# A minibinder against PndC

The target was PndC, a post-segregation killing protein from Enterobacteriaceae. Its site spanned several β-strands and the helices and loops around them, presenting a mixture of backbone groups, hydrophobic side chains and charges.

Target sequence: MFRTVYCHLHGEPTWNGRILHTHYATGQLAEALVEHGDIRCLGPRCDKPAGHTLQNPVDGVTAYYGRDSGFRMDSEAREYRSFREAIATESTEEVRFHYVFIDGYWKVMYRTPEGWKMKALALALRRCPK

The binder was a 69-residue protein with a first helix, a single strand and two further helices, joined by loops.

Starting sequence: QDYYEEFGVEPGEPGAFKIILRKSKIGFDTPADKKLARTLEKEDISLEEFEELLKEVIEEEERLEKELN

Folding the sequences together gives this model.
């Protein structure tokens, strides 16, 4: 079973990839991250401090379309039985990366002229400025 | 520079992404799970090989769940 969420902003490895690698490195943390569905902006924390909203986000806190909105929004995570089905359904034109967490490991998928490719997120980050 | 050539985007360029999480299943430590764990430790992974291996793991987990229910 694969659970997927969308994140709207800053998908490249030097930004959100580094946040995932640094702050969401365990299964417990990764599960907590996706618990509240689709994300507008990823941050190092995913709890909900007082005053944190989509319109007025607390710095460093993940902003969720559903949890943090003053409006009811359809933003729930989607579930798939197969990895191929998840990729096939979720690879819309605007999606530039997939970050995959399996058994304690982050991988990053990225587009090339030959199609999607995959590598360890840690490897991708060694090639990015800090 | 090398960043664009590798990832097809400029640093800081707007772009959407997906987070795909495999929910762990308690009590499954099959030969396929062990092979997947060894593959996941690698830095350079064929996506095709990864997809095939992951399919095998899932099919085995589904068989075991069916037997438990």
């Amino acid at each position: 079973m694969f659970r997927t969420v969308y994140c709207h902003l800053h998908g490249e490895p030097t930004w959100n990839g580094r946040i995932l690698h640094t702050h969401y490195a365990t299964g417990q943390l990764a599960e907590a991250l996706v618990e509240h569905g689709d994300i507008r902006c990823l941050g190092p924390r995913c709890d909900k401090p007082a005053g944190h909203t989509l319109q007025n986000p607390v710095d460093g806190v993940t902003a969720y379309y559903g949890r943090d909105s003053g409006f009811r929004m359809d933003s729930e995570a989607r579930e798939y039985r197969s990895f191929r089905e998840a990729i096939a359904t979720e690879s819309t034109e605007e999606v530039r990366f997939h970050y995959v967490f399996i058994d304690g490991y982050w991988k990053v998928m990225y587009r090339t002229p030959e199609g999607w490719k995959m590598k360890a997120l840690a490897l991708a980050l060694r090639r990015c400025p800090k | 520079q090398d960043y664009y050539e590798e990832f097809g985007v400029e640093p800081g360029e707007p772009g959407a992404f997906k987070i795909i999480l495999r929910k762990s299943k308690i009590g499954f430590d099959t030969p396929a799970d062990k092979k997947l764990a060894r593959t996941l430790e690698k830095e350079d992974i064929s996506l095709e090989e990864f997809e095939e291996l992951l399919k095998e793991v899932i099919e085995e987990e589904e068989r075991l769940e069916k037997e438990l229910n």

All structures and binding effects described here were computed and would need experimental confirmation. Each trial applied one or more mutations to the current lead, meaning the best design up to that point. The first lead was the starting design, which could not be placed reliably on the target.

## The helices and loops flanking the strand

In trial 1, E6W was predicted to make little difference to binding. The new tryptophan, in the binder's first helix, lay against target Lys119, Leu123 and Arg127. An indole ring can cover the aliphatic parts of such side chains, but these contacts brought no evident gain, and Glu6 was retained.

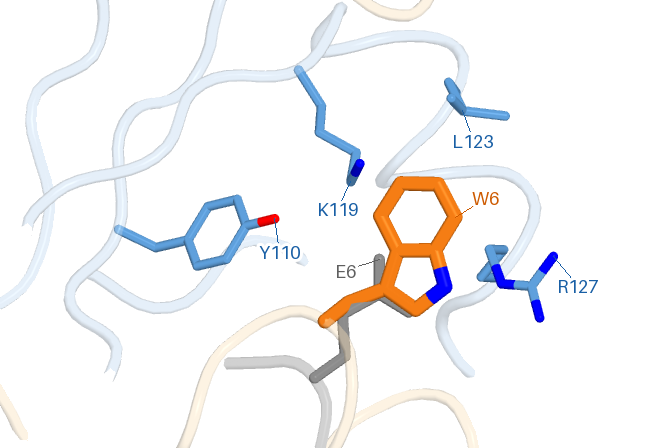
E6W beside target Tyr110, Lys119, Leu123 and Arg127, with the old side chain gray, the new one orange and the target's residues blue. Throughout, dashed lines are the polar contacts of just the one model drawn; a bond that most other predictions lack is treated as absent in the text.

Trial 2, D29S, gave a binder modelled as far tighter than the current lead. Ser29, in a binder loop, made only glancing contact with target Asp103. The benefit therefore probably came less from a new interaction than from removing a carboxylate that the target's aspartate would repel. This variant became the current lead.

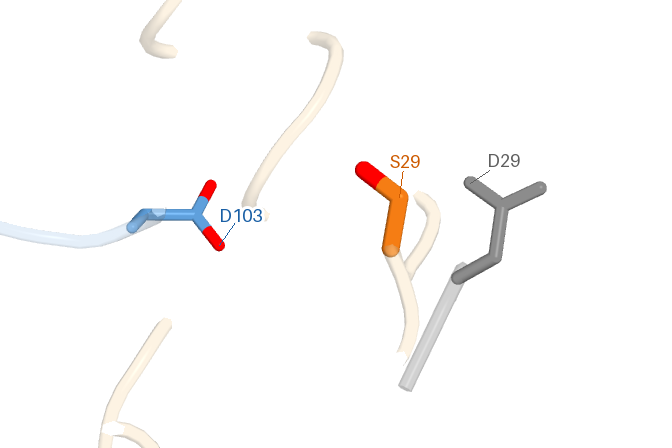
D29S near target Asp103, with the old binder superimposed on the new pose.

The E41D variant of trial 3 was predicted to bind about as well as the current lead. Glu41, in the binder's second helix, had only brushed target Ala120, Leu123 and Arg126. The shorter aspartate formed a salt bridge with that arginine, while binder Ala37 lost its backbone hydrogen bond to target Tyr105. Gain and loss may have cancelled, and Glu41 stayed.

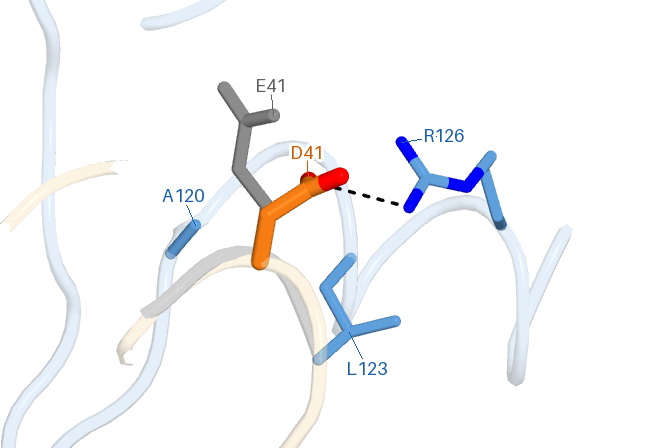
E41D with target Ala120, Leu123 and Arg126.

## The strand, the loops and the second helix

With E13G, F17W and K18M installed in trial 4, the binder was expected to be roughly equivalent to the current lead. Gly13 gave up a marginal contact with target Arg96. Trp17 kept the phenylalanine's contacts, reached target Leu42 and hydrogen-bonded to the backbone of target Leu9. Met18 lost the lysine's salt bridge to target Glu90, but also removed a positive charge near target Arg78. Both strand positions kept their backbone pairing, which may explain the tolerance. None of these mutations was kept.

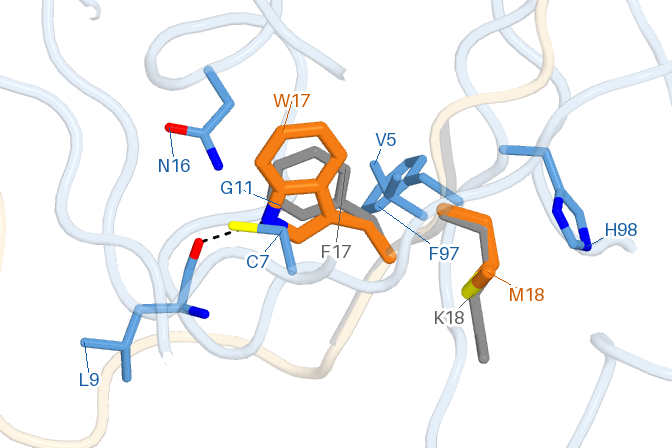
F17W and K18M among target Val5, Cys7, Leu9, Phe97 and His98.

In trial 5, G15A was predicted to impair binding severely. Like the glycine, this loop alanine formed a backbone hydrogen bond with target Gly11, and it added contact with target Arg96. Elsewhere, binder Asp33 lost contact with target Asp103, while binder Arg22 gained a salt bridge to it. These mixed changes did not explain so large a decline. The lead was unchanged.

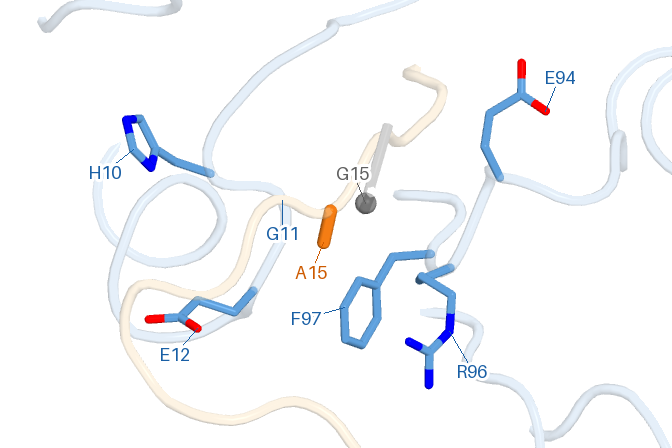
G15A with target Gly11, Glu12, Arg96 and Phe97.

Trial 6, E43Y, gave a binder computed to be far looser than the current lead. The binder's loop glutamate had only skimmed target Met118, Lys119 and Leu123, yet the tyrosine variant had no dependable binding position. Either lost charge or added bulk could have been responsible, and Glu43 was retained.

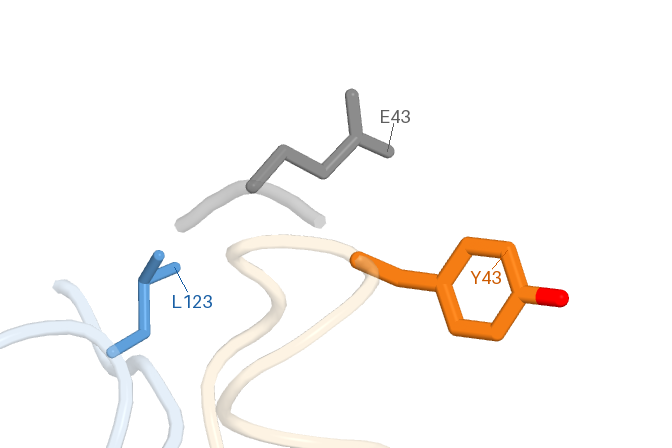
E43Y near target Leu123, with the variant superimposed on the earlier design's pose.

The E41I variant of trial 7 was predicted to bind much worse. Isoleucine grazed target Tyr105 and Lys107 instead of the glutamate's neighbours. Binder Ala37 lost its hold on target Tyr105, as did binder Asp44 on target Tyr110. Since aspartate had been tolerated, position 41 seemed to suit an acidic side chain better than a β-branched hydrophobic one. The mutation was discarded.

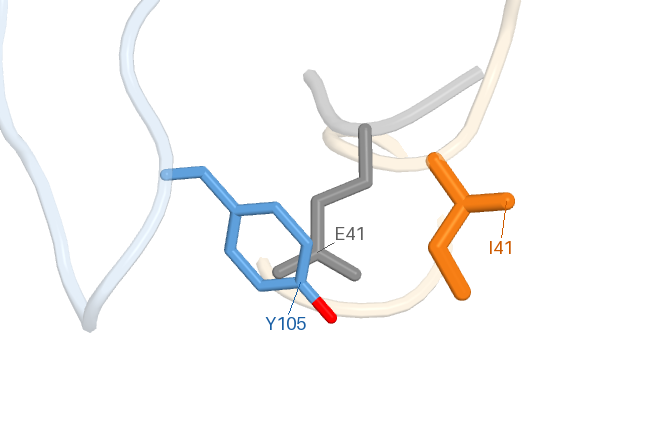
E41I near target Tyr105, with the old binder superimposed on the new pose.

With K18Q installed in trial 8, the binder was expected to be on a par with the current lead. Glutamine replaced the salt bridge to target Glu90 with a hydrogen bond, added another to the backbone of target Tyr6, and preserved the pairing with target Phe97 and Tyr99. As with methionine, a long neutral side chain appeared able to stand in for lysine. Lys18 nevertheless stayed.

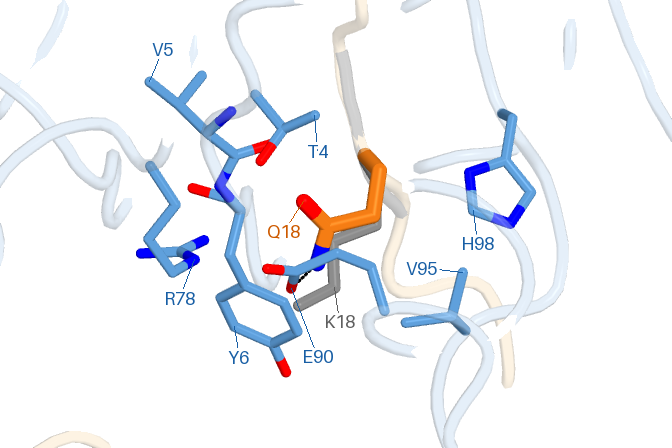
K18Q among target Tyr6, Arg78, Glu90, Val95 and His98.

In trial 9, I19V, A37G and E51D together were predicted to impair binding. Val19, one carbon smaller than isoleucine, no longer reached target Leu33. Gly37 kept only a faint contact with target Tyr105, and glycine also tends to destabilize helices. Asp51 preserved the salt bridge to target Arg84. Thinner packing was a plausible cause, although no single mutation could be blamed, and the set was dropped.

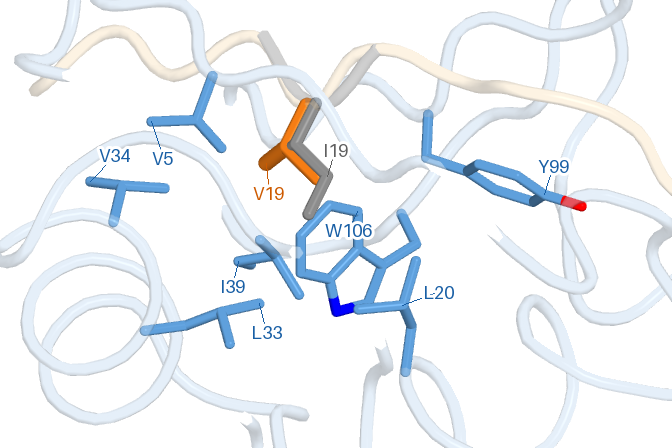
I19V among target Val5, Leu33, Val34 and Trp106.

## The second and third helices and the adjoining strand

Trial 10, F50Q, gave a binder modelled as far looser than the current lead. Phe50, in the binder's third helix, had rested against target Phe83, Lys107 and Met118. With glutamine there, the complex could not be modelled with confidence. A polar amide was presumably a poor substitute for a ring on this largely hydrophobic patch, and Phe50 was kept.

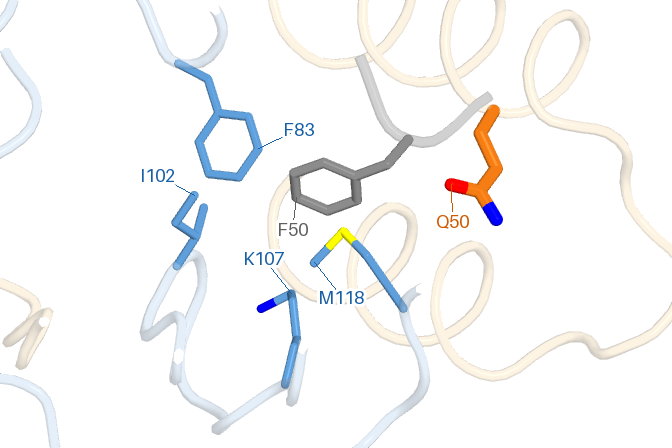
F50Q with target Phe83, Ile102, Lys107 and Met118, the variant superimposed on the earlier design's pose.

The variant of trial 11, carrying A37E, I45Q and L47K, was predicted to bind worse. Glu37 still touched target Tyr105 but lost the backbone hydrogen bond to it, whereas Gln45 kept its backbone pairing with target Met118. Lys47 retained contact with target Ile87 and reached Met109, but gave up the leucine's packing against target Phe83 and Trp116. A charge on that nonpolar surface may have been costly, though it was not tested alone. The lead stood.

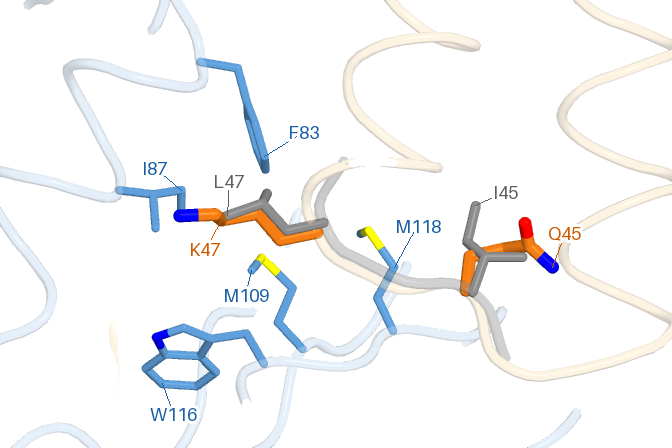
L47K and I45Q with target Phe83, Ile87, Met109, Trp116 and Met118.

With F50W installed in trial 12, the binder was expected to be inferior. Tryptophan kept the phenylalanine's partners and added target Ile102, but binder Leu40 lost both packing and backbone pairing with target Ala120. The larger ring may have displaced the second helix. Taken with F50Q, this suggested a need for a hydrophobic group of about phenylalanine's size, and Phe50 remained.

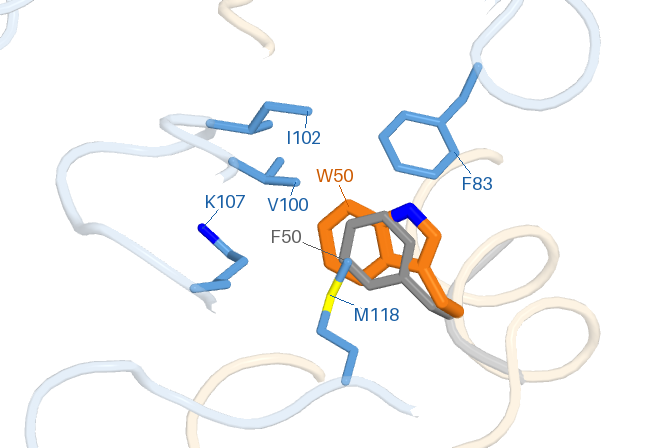
F50W among target Phe83, Ile102, Lys107 and Met118.

In trial 13, I20T, S29A and L54I amounted to a predicted impairment. Binder Ile20 had lain against target Phe2, Thr4, Phe83, His98 and Val100. Threonine hydrogen-bonded to target Thr4 but packed only against Phe2. Ala29 had no persistent target contact, and Ile54 kept the leucine's partners. Lost hydrophobic contact at position 20 was a possible cause, but the trial could not separate the mutations, and none was kept.

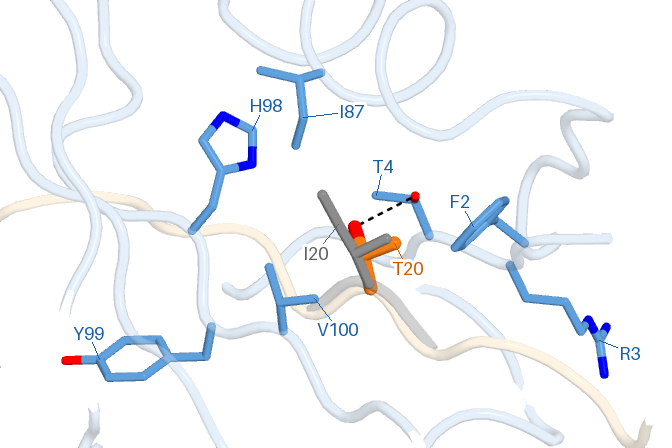
I20T among target Phe2, Thr4, His98 and Val100.

Trial 14, A37N, gave a binder computed to be far tighter than the current lead. Ala37 had touched target Tyr105 and hydrogen-bonded to it through the backbone. Asparagine kept the packing and formed hydrogen bonds to target Asp103 and Lys107 instead. A neutral amide can both donate and accept, which probably suited these oppositely charged neighbours in a way that glycine and glutamate could not. This variant, which also carried D29S, became the current lead.

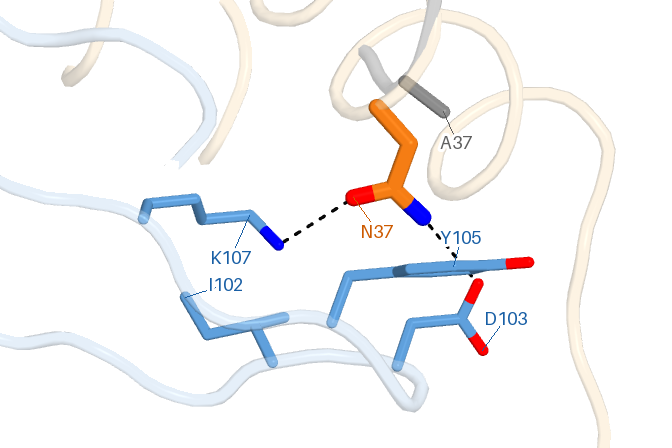
A37N with target Ile102, Asp103, Tyr105 and Lys107.

## The strand and the first helix

The variant of trial 15, carrying K18L, I19N and K23Y, was predicted to bind much worse. Leu18 lost the backbone pairing with target Phe97 and Tyr99 and touched only target Val5. Asn19 lost the isoleucine's pairing with target Val5 and its firm contact with Val5 and Trp106. Tyr23 settled against target Glu31. The strand appeared to have come loose, perhaps because a polar group now faced hydrophobic residues, although no mutation was isolated. The set was rejected.

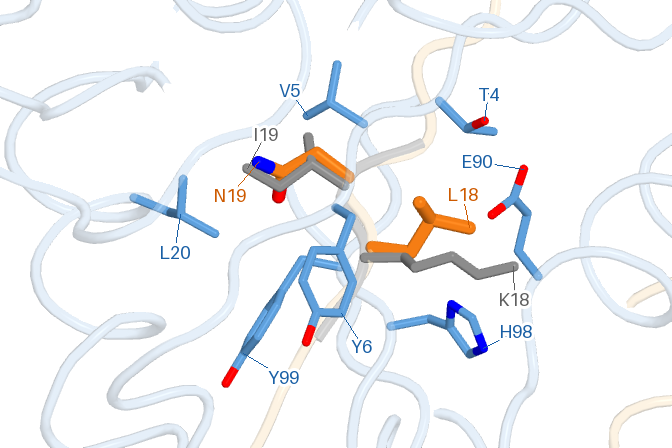
K18L and I19N among target Thr4, Val5, Tyr6, His98 and Tyr99.

With G15V, F17A and D44A installed in trial 16, the binder was expected to be superior. Val15 added backbone pairing with target His10 and lay against target Gly11, Glu12, Arg96 and Phe97. Ala17 covered less surface than phenylalanine but stayed paired with target Cys7. Ala44 lost a hydrogen bond to target Tyr110, while binder Glu6 gained one. Given the G15A result, valine may have depended on the smaller residue at position 17, but this was untested. All three mutations entered the current lead.

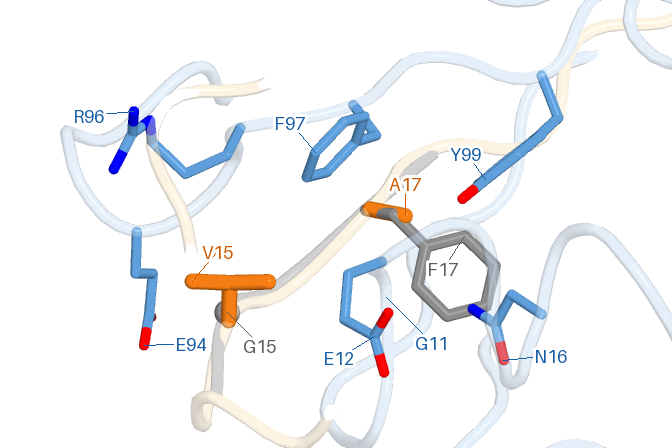
F17A and G15V among target Gly11, Glu12, Arg96, Phe97 and Tyr99.

In trial 17, A16L was predicted to weaken binding. Binder Ala16 had fitted against target Tyr6, His8, Glu94 and Val95. Of these, leucine touched only Val95, and it lost the backbone pairing with target Glu94. The space was probably too shallow for the larger side chain, and Ala16 was retained.

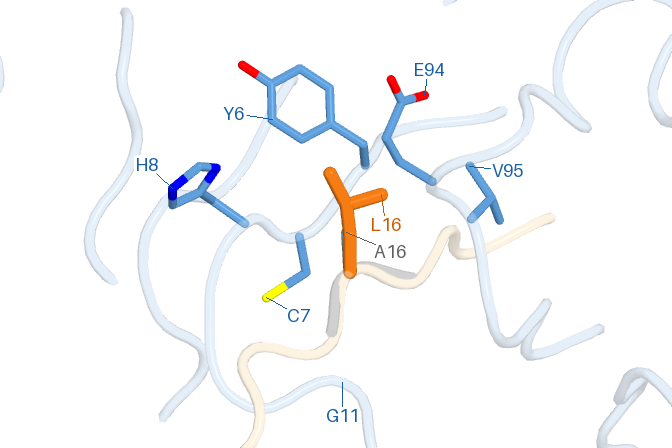
A16L beside target Tyr6, His8, Glu94 and Val95.

Trial 18, Y3K, gave a binder modelled as looser than the current lead. Tyr3, in the binder's first helix, had hydrogen-bonded to target Glu12 and the backbone of Thr14, while lying against target Pro13, Thr14, Arg127, Cys128 and Pro129. Lysine merely grazed target Cys128. Its flexible, charged chain apparently could not replace a flat ring bearing a hydroxyl, and Tyr3 stayed.

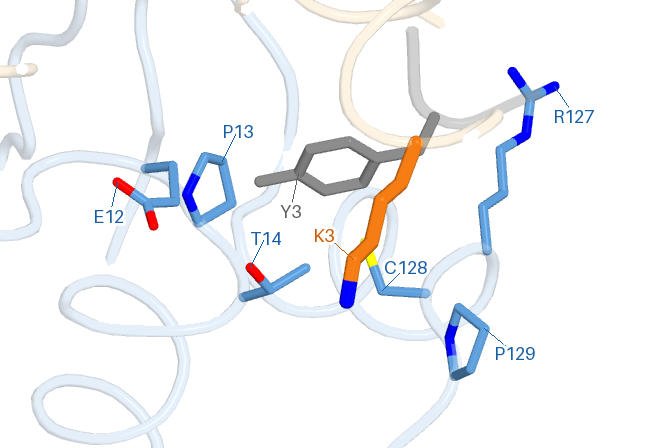
Y3K among target Glu12, Pro13, Thr14, Arg127, Cys128 and Pro129.

## The interface as a whole

The best design was that of trial 16, which differed from the start by G15V, F17A, D29S, A37N and D44A. It was predicted to bind far better than the starting design, with a confidently modelled interface.

Final sequence: QDYYEEFGVEPGEPVAAKIILRKSKIGFSTPADKKLNRTLEKEAISLEEFEELLKEVIEEEERLEKELN

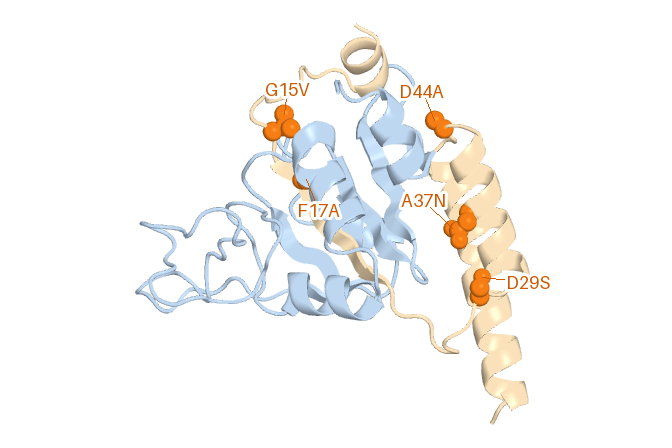
The final complex, with the target pale blue, the binder pale orange and the side chains that differ from the start as orange spheres.

The predictions favored a binder whose residues 15 to 22 paired through the backbone with two target segments, Arg3 to Gly11 and Glu94 to Phe101. Along this stretch they favored a small residue at 16 and, on evidence from combined mutations, isoleucine at 19 and 20. Position 18 accepted lysine, glutamine or methionine. Val15 was favored only in company with Ala17 and Ala44.

Around the strand, the preferred binder had tyrosine at 3 against the target's prolines, serine at 29, asparagine at 37 beside target Tyr105 and Lys107, and acidic residues at 41 and 43. Binder Leu47, Phe50 and Leu54 covered the hydrophobic patch around target Phe83, while binder Leu40, Ile45 and Leu47 paired with the backbone of target Ala120, Met118 and Trp116, respectively.

The predictions argued against aspartate at 29, alanine alone at 15, extra bulk at 16 or 50, and polar replacements for side chains that covered the target's hydrophobic surfaces.